Engineer: What surface does the binder cover on this target, a bacterial SCP2 domain-containing protein?

Analyst: A largely helical patch near the C-terminus, where exposed hydrophobic side chains lie among charged ones. All structures and binding effects here are model predictions, and experiments might show something different.

Engineer: The target sequence is METPSDIFARIEKKIWERFEEFSGINSVYKFILDGPSGGIWIVDLRKDSFGVRLGEEEADCTVRILDEDFVKLANRRLKAEYAFIMGKVRLYGDIRLATKLGGLLKG

The starting design, an 82-residue minibinder, is MKSKEELIEEILKIFKKVLEENFPDFLDELLKNLKKRFHKNPDYAYIAIDFLSPYFSDEELKKLYRIYFKLKLIAADDDDDD

A model of the two together, with the target as the first chain:
Amino acid sequence: METPSDIFARIEKKIWERFEEFSGINSVYKFILDGPSGGIWIVDLRKDSFGVRLGEEEADCTVRILDEDFVKLANRRLKAEYAFIMGKVRLYGDIRLATKLGGLLKG
Amino acid sequence: MKSKEELIEEILKIFKKVLEENFPDFLDELLKNLKKRFHKNPDYAYIAIDFLSPYFSDEELKKLYRIYFKLKLIAADDDDDD
């Protein structure tokens, strides 16, 4: 089964493959995943520090979600609109940046 | 256009039809939770409109974003006091 670490690894590959698209967002996302496979991941889309890192950093938009719900979202077993409407995703900071996550999470 | 509460209720009335058709379970709790979130930060309305956009006509989307921008203006004045 795919883990959050596996998903963030393919996110890093994707953002580098589509560098111009994702660096255009020019923002930092923090993902706080709660649960046994959880942790804190930084997805940094600024050109000068571009990449995915483990650890706590300041971010423009913070997304907090259960590790299992994150895996379901990334594997299309949970619709993003359902997760948002049902309150499965908590957002902090510049939350309008959440509208740009769809391309990031899809495999 | 009048008050923050009235603008939020306008958005929720348009949402209710789509939520009844597509997310019928827990409808009352969904609307209550969305109302609470929209009061705290109108940008939750922006996000909800975007996530639900495939379910709305172009005319409905225009109206929803118009209401959102009115709500954003009012909330900006209020948020300076927080």
């Amino acid at each position: 089964m795919e883990t959050p670490s596996d998903i963030f690894a393919r996110i890093e590959k994707k953002i580098w493959e589509r560098f111009e698209e994702f660096s255009g967002i020019n923002s930092v996302y923090k993902f706080i995943l709660d649960g046994p496979s959880g942790g804190i991941w930084i997805v940094d889309l600024r050109k000068d520090s571009f990449g995915v890192r483990l650890g706590e950093e300041e971010a423009d938009c913070t997304v907090r979600i259960l590790d299992e719900d994150f895996v379901k979202l990334a594997n299309r077993r949970l619709k993003a609109e359902y997760a948002f409407i049902m309150g499965k995703v908590r957002l902090y900071g510049d939350i309008r940046l959440a509208t740009k996550l769809g391309g990031l999470l899809k495999g | 256009m009048k008050s923050k509460e009235e603008l939020i209720e306008e958005i929720l009335k348009i949402f209710k039809k789509v939520l009844e058709e597509n997310f019928p379970d827990f409808l009352d709790e969904l609307l209550k939770n969305l109302k609470k979130r929209f009061h705290k930060n109108p940008d939750y309305a922006y996000i909800a409109i975007d996530f639900l956009s495939p379910y709305f006509s172009d005319e409905e989307l225009k109206k929803l974003y118009r209401i959102y921008f009115k709500l954003k203006l009012i909330a900006a004045d209020d948020d300076d006091d927080d």

What happens with binder Asn41 to Trp?

Analyst: Asn41 sits in a loop and only grazes target Ile95. The variant ranks far worse, with no reliable binding pose. The loop may not accommodate a bulky indole, though no contacts are available to show it.

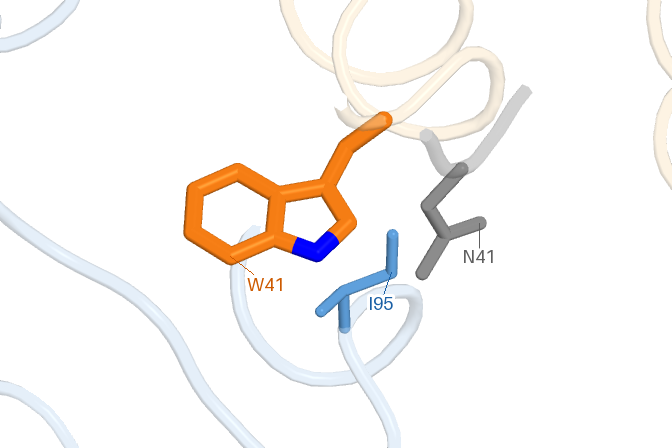
Asn41 to Trp beside target Ile95, with the old side chain in gray, the new one in orange and target residues in blue. Dashes in these pictures mark polar contacts in a single prediction; the text counts only contacts that most of the models share.

Engineer: And Phe23 to Tyr?

Analyst: This binder loop residue rests against target Tyr82. The replacement is predicted to strengthen binding and enters the working design. Tyrosine keeps that contact while packing against target Glu81 and hydrogen bonding to it. The added hydroxyl probably suits the carboxylate, outweighing the contacts that binder Arg37 and Leu52 lose with target Ile85.

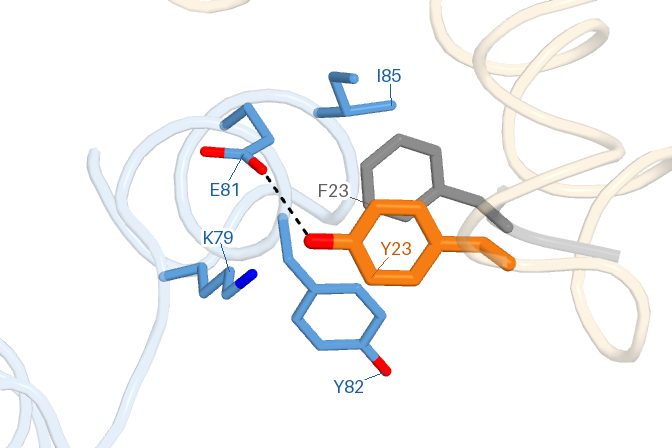
Phe23 to Tyr with target Lys79, Glu81, Tyr82 and Ile85.

Engineer: What about Leu52 to Val, in the binder's third helix?

Analyst: Leu52 now lies against target Glu81. Valine ranks worse. It still touches Glu81, so the contacts leave this unexplained, but branching close to the backbone may suit the helix less well.

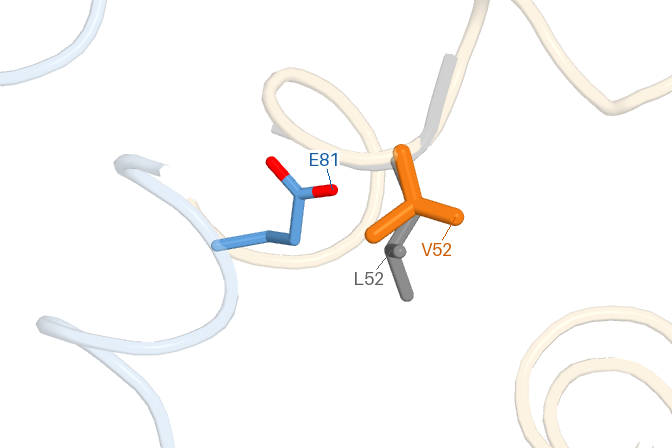
Leu52 to Val beside target Glu81.

Engineer: Suppose that helix takes Tyr46 to Ile, Ala48 to Arg and Phe51 to His together.

Analyst: Tyr46 meets target Arg96 and Thr99, Ala48 brushes target Phe84, and Phe51 covers target Glu81 and Phe84. The combination ranks far worse, and no dependable pose emerges. Charged and polar groups may be unwelcome beside Phe84, but no single replacement can be blamed.

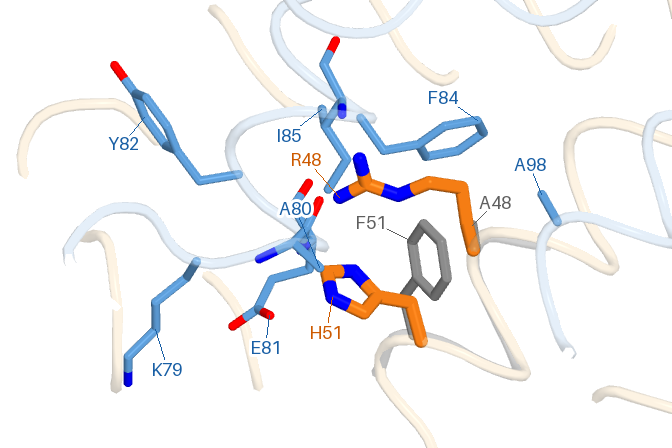
Phe51 to His and Ala48 to Arg, overlaid on the earlier design's pose, with target residues including Glu81, Phe84 and Ile85.

Engineer: How does binder Tyr23 to Lys fare?

Analyst: The tyrosine touches target Glu81 and Tyr82 and hydrogen bonds to the former. Lysine is predicted to diminish binding. It reaches Tyr82 but, despite its opposite charge, does not engage Glu81. A rigid ring presumably places a donor better than a flexible chain does.

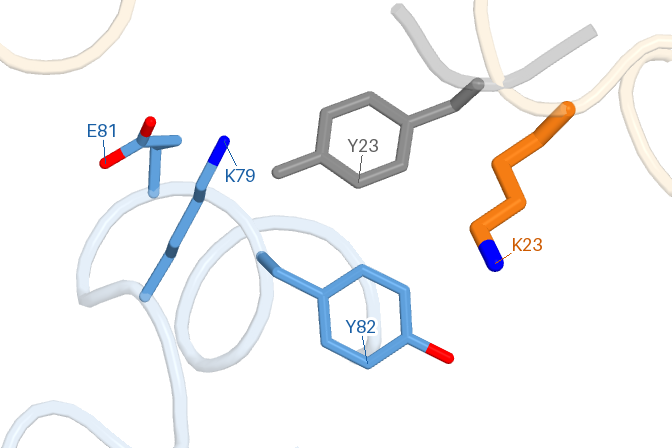
Tyr23 to Lys with target Lys79, Glu81 and Tyr82.

Engineer: And Leu34 to Phe, in the binder's second helix?

Analyst: Leu34 leans on target Ile85. This step ranks worse. Phenylalanine holds that contact, but others rearrange, and binder Tyr23 loses its hydrogen bond to target Glu81. The larger ring may nudge the binder out of position.

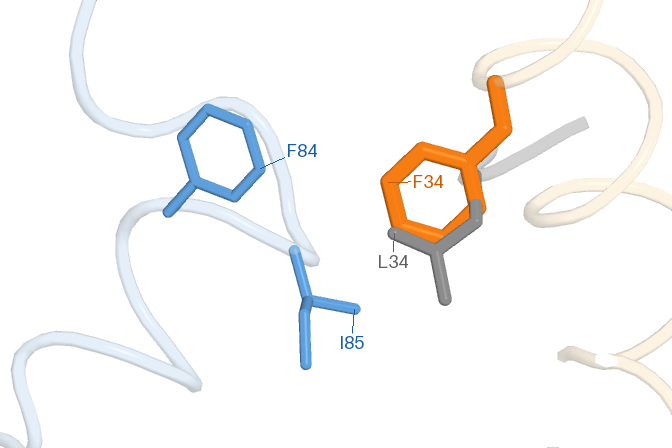
Leu34 to Phe with target Phe84 and Ile85.

Engineer: What does Leu30 to Thr do in the same helix?

Analyst: Leu30 spans target Ile85 and Met86. The ranking is about the same, so leucine stays. Threonine retains only Ile85, while binder Arg37 and Tyr44 gain hydrogen bonds to the target backbone, which may compensate.

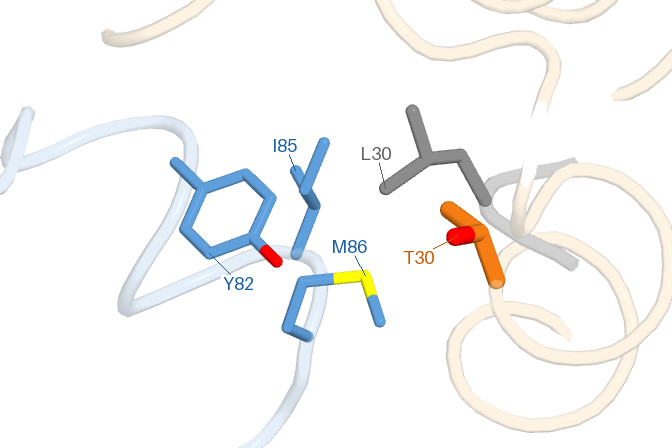
Leu30 to Thr with target Tyr82, Ile85 and Met86.

Engineer: What about binder Tyr55 to Ile?

Analyst: From the third helix, Tyr55 hydrogen bonds to target Glu81. The replacement is predicted to weaken binding. Isoleucine makes no lasting target contact, likely because it lacks both the reach and the hydroxyl.

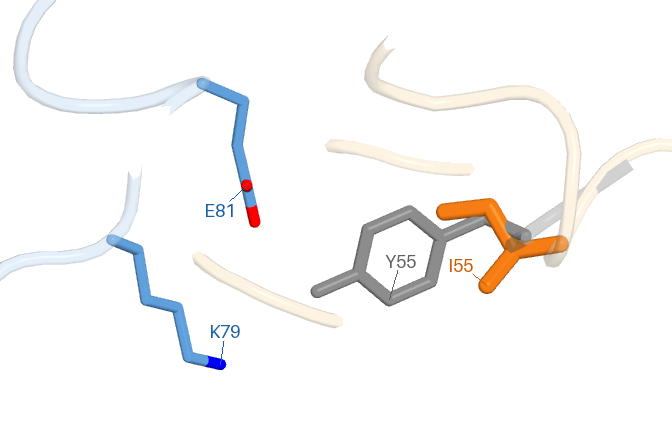
Tyr55 to Ile with target Lys79 and Glu81.

Engineer: And binder Leu30 to Met?

Analyst: The leucine, again, sits on target Ile85 and Met86. Methionine ranks far better and joins Tyr23 in the working design. It keeps those contacts and extends to target Tyr82, while binder Phe26 settles against Met86. A longer, flexible, nonpolar chain seems to fit this hydrophobic cluster more fully.

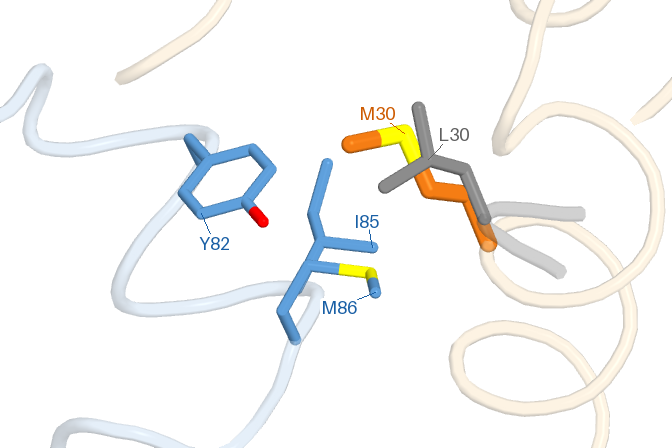
Leu30 to Met with target Tyr82, Ile85 and Met86.

Engineer: How about Phe26 to Ile, in the nearby binder loop?

Analyst: Phe26 contacts target Tyr82 and Met86. Predicted binding is essentially unchanged. Isoleucine touches the same residues, so an aromatic ring appears unnecessary.

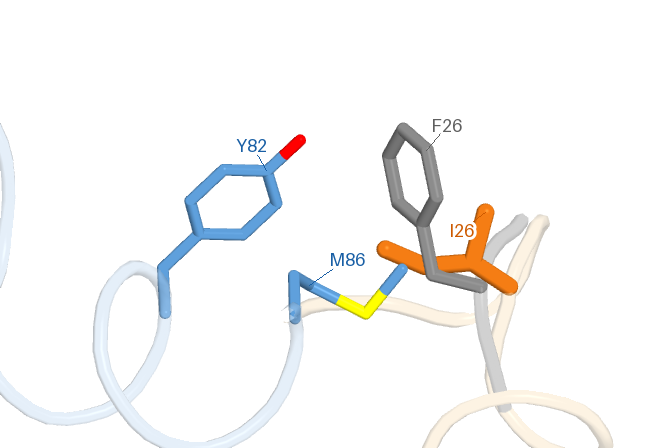
Phe26 to Ile with target Tyr82 and Met86.

Engineer: And Phe26 to Leu?

Analyst: Compared with the same phenylalanine on Tyr82 and Met86, leucine ranks about level. It lets go of Met86, while binder Tyr55 gains a hydrogen bond to target Lys79. Phe26 remains in the working design.

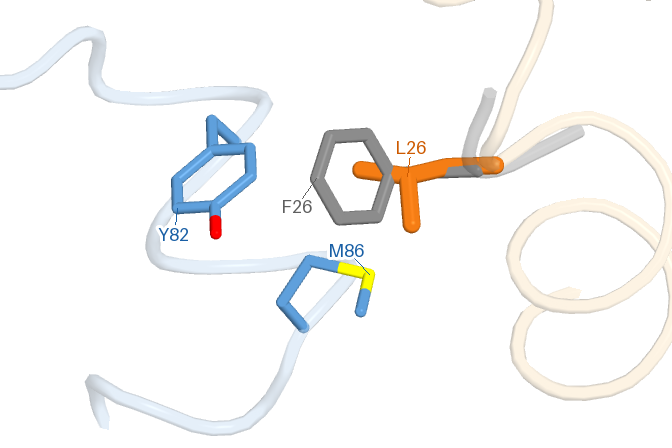
Phe26 to Leu with target Tyr82 and Met86.

Engineer: What follows from binder Met30 to Ser?

Analyst: Met30 bridges target Tyr82, Ile85 and Met86. Serine is predicted to diminish binding sharply. It scarcely reaches Ile85 and Met86, and binder Leu34 also slips off Ile85. Being small and polar, and lacking even threonine's methyl group, it probably leaves the cluster uncovered.

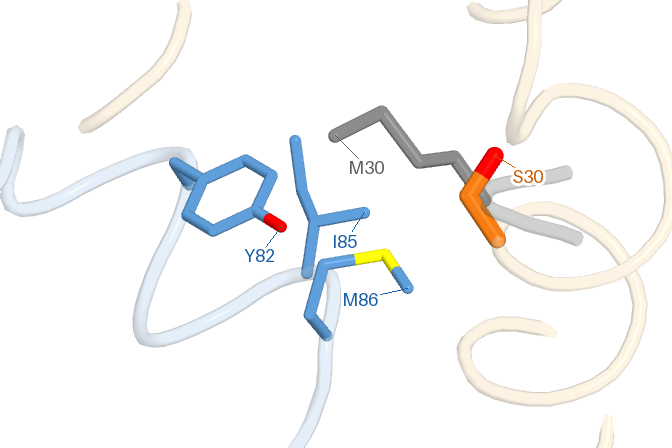
Met30 to Ser with target Tyr82, Ile85 and Met86.

Engineer: What about Tyr44 to Glu, in the binder's third helix?

Analyst: Tyr44 lies across target Phe84 and Ile95. The ranking hardly moves, and the replacement is not kept. Glutamate touches only Ile95, while binder Arg37 comes to rest on Phe84, perhaps standing in for the ring.

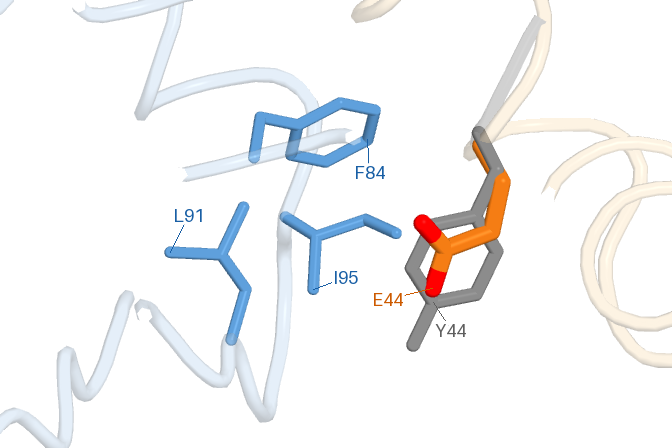
Tyr44 to Glu with target Phe84, Leu91 and Ile95.

Engineer: Suppose the binder takes Glu29 to Val, Met30 to Tyr and Tyr44 to Trp.

Analyst: Glu29 touches target Met86, Met30 covers Tyr82, Ile85 and Met86, and Tyr44 meets Phe84 and Ile95. Together they rank far worse. Trp44 adds target Leu91, but Val29 leaves the interface and Tyr30 misses Tyr82. Binder Phe26 also disengages, and Asn33 loses its hydrogen bond to the Ile85 backbone. Disrupted packing around Met30's site is a plausible cause, though this step cannot isolate it.

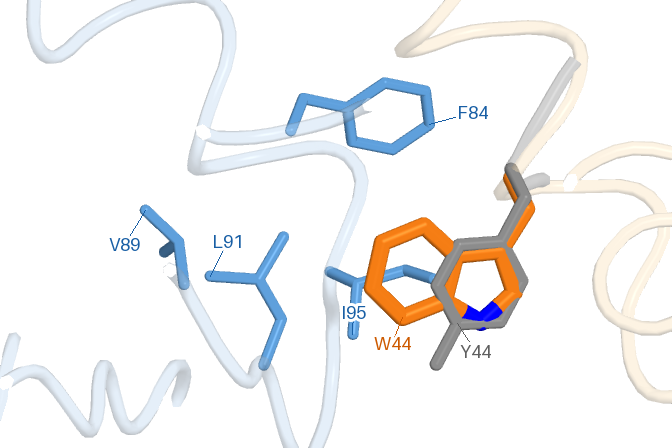
Tyr44 to Trp with target Phe84, Val89, Leu91 and Ile95.

Engineer: And binder Phe51 to Tyr?

Analyst: Phe51 sits against target Ala80, Glu81 and Phe84. Predicted binding stays much the same, so phenylalanine remains. Tyrosine preserves those contacts, touches target Ala98 and hydrogen bonds to its backbone. That bond may merely repay the cost of taking a hydroxyl out of water.

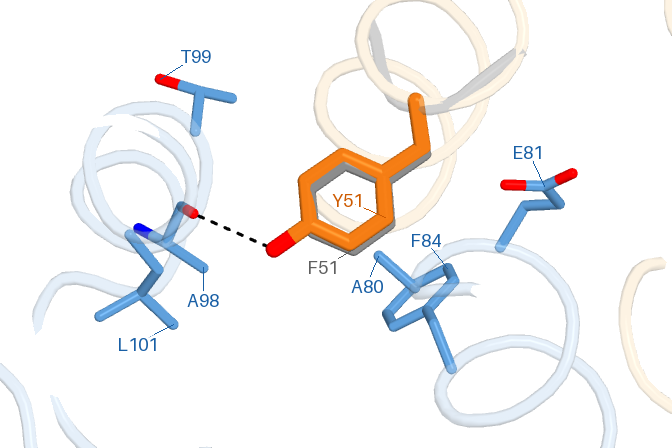
Phe51 to Tyr with target residues including Ala80, Glu81, Phe84 and Ala98.

Engineer: What does Leu27 to Ala do?

Analyst: Leu27, in the binder's second helix, has no persistent target contact. The variant ranks about the same and is set aside. Alanine makes none either, and although binder Phe26 loses target Met86, that seems to cost little.

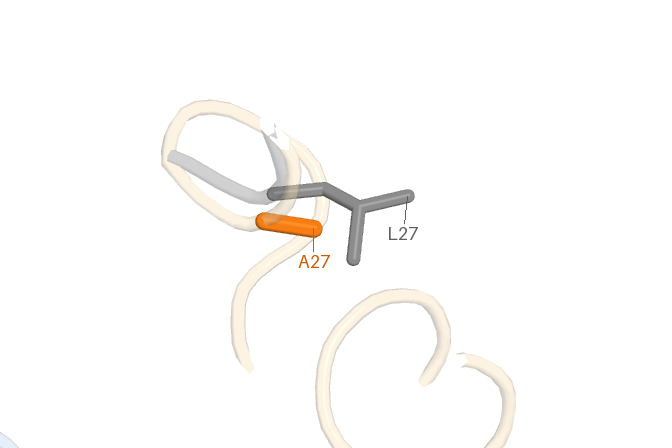
Leu27 to Ala, with no target residue near enough to be drawn.

Engineer: And binder Phe26 to Ala?

Analyst: This removes the ring resting on target Tyr82 and Met86. The ranking again holds roughly steady, and Phe26 stays. Alanine has no stable target contact, so this position apparently contributes little despite lying at the interface.

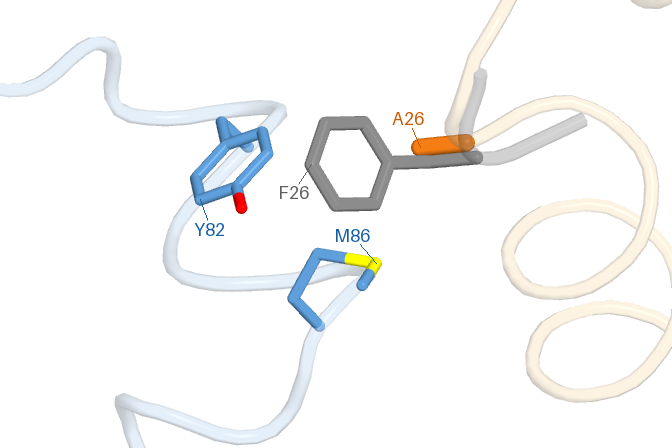
Phe26 to Ala with target Tyr82 and Met86.

Engineer: What about Tyr44 to Ser, Ile47 to Val and Phe51 to Leu, all in the binder's third helix?

Analyst: Tyr44 and Ile47 both contact target Phe84 and Ile95, and Phe51 contacts Ala80, Glu81 and Phe84. The set is predicted to boost binding and is carried into the working design. Ser44 only skims its old partners, Val47 keeps its own and adds target Leu91, and Leu51 retains the phenylalanine's contacts. Smaller side chains may let the helix sit closer, even though binder Asp43 now nears the like-charged target Asp94. The credit belongs to the set as a whole.

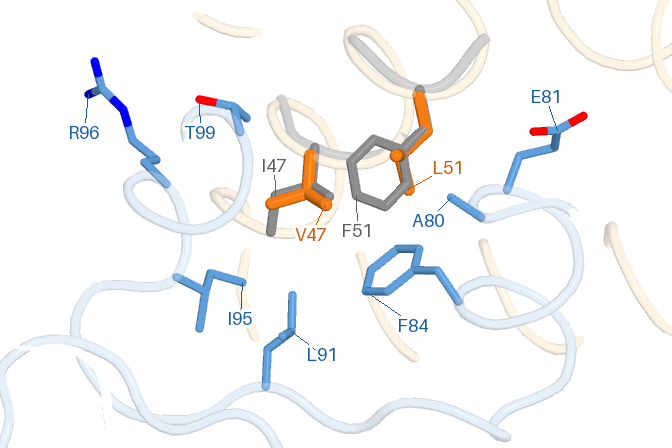
Ile47 to Val and Phe51 to Leu with target residues including Ala80, Phe84, Leu91 and Ile95.

Engineer: And Glu29 to Pro, Asn33 to Gln and Leu52 to Ile in the binder?

Analyst: Glu29 rests on target Met86, Asn33 hydrogen bonds to the backbone of target Ile85, and Leu52 touches target Glu81. This combination ranks worse. Pro29 barely reaches Met86, Gln33 packs against Ile85 without the hydrogen bond, and Ile52 stays on Glu81. The lost bond, proline in a helix or branching at position 52 could each contribute.

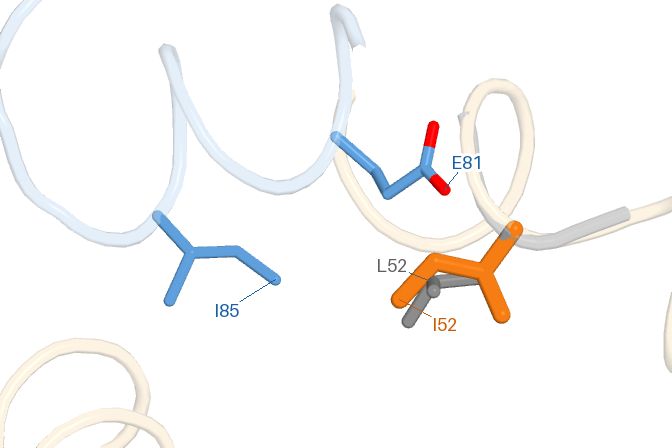
Leu52 to Ile with target Glu81 and Ile85.

Engineer: Which design is best overall?

Analyst: The one carrying Tyr23, Met30, Ser44, Val47 and Leu51. It ranks far better than the start, and its interface is predicted with confidence. Its sequence is MKSKEELIEEILKIFKKVLEENYPDFLDEMLKNLKKRFHKNPDSAYVAIDLLSPYFSDEELKKLYRIYFKLKLIAADDDDDD

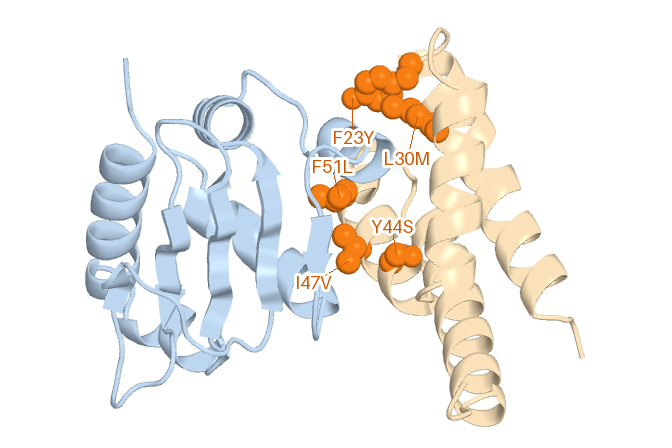
The final complex, with the target in pale blue, the binder in pale orange and side chains that differ from the start as orange spheres.

Engineer: So what does this target want from a binder?

Analyst: The predictions favor a long, flexible, nonpolar side chain at binder position 30, with methionine covering target Tyr82, Ile85 and Met86 and Leu34 alongside. They favor tyrosines at positions 23 and 55, both hydrogen bonding to target Glu81, and leucine at 52. Over target Phe84, Leu91 and Ile95, they prefer the compact combination of Ser44, Val47 and Leu51. Binder Asn33 and Arg37 hold the target backbone in the best model, though neither is tested alone, while positions 26 and 27 appear tolerant.

The predictions argue against serine at 30, lysine at 23, isoleucine at 55, valine at 52, and bulky rings at 34 or 41. More tentatively, they discourage placing charged and polar groups at 48 and 51 together, beside target Phe84.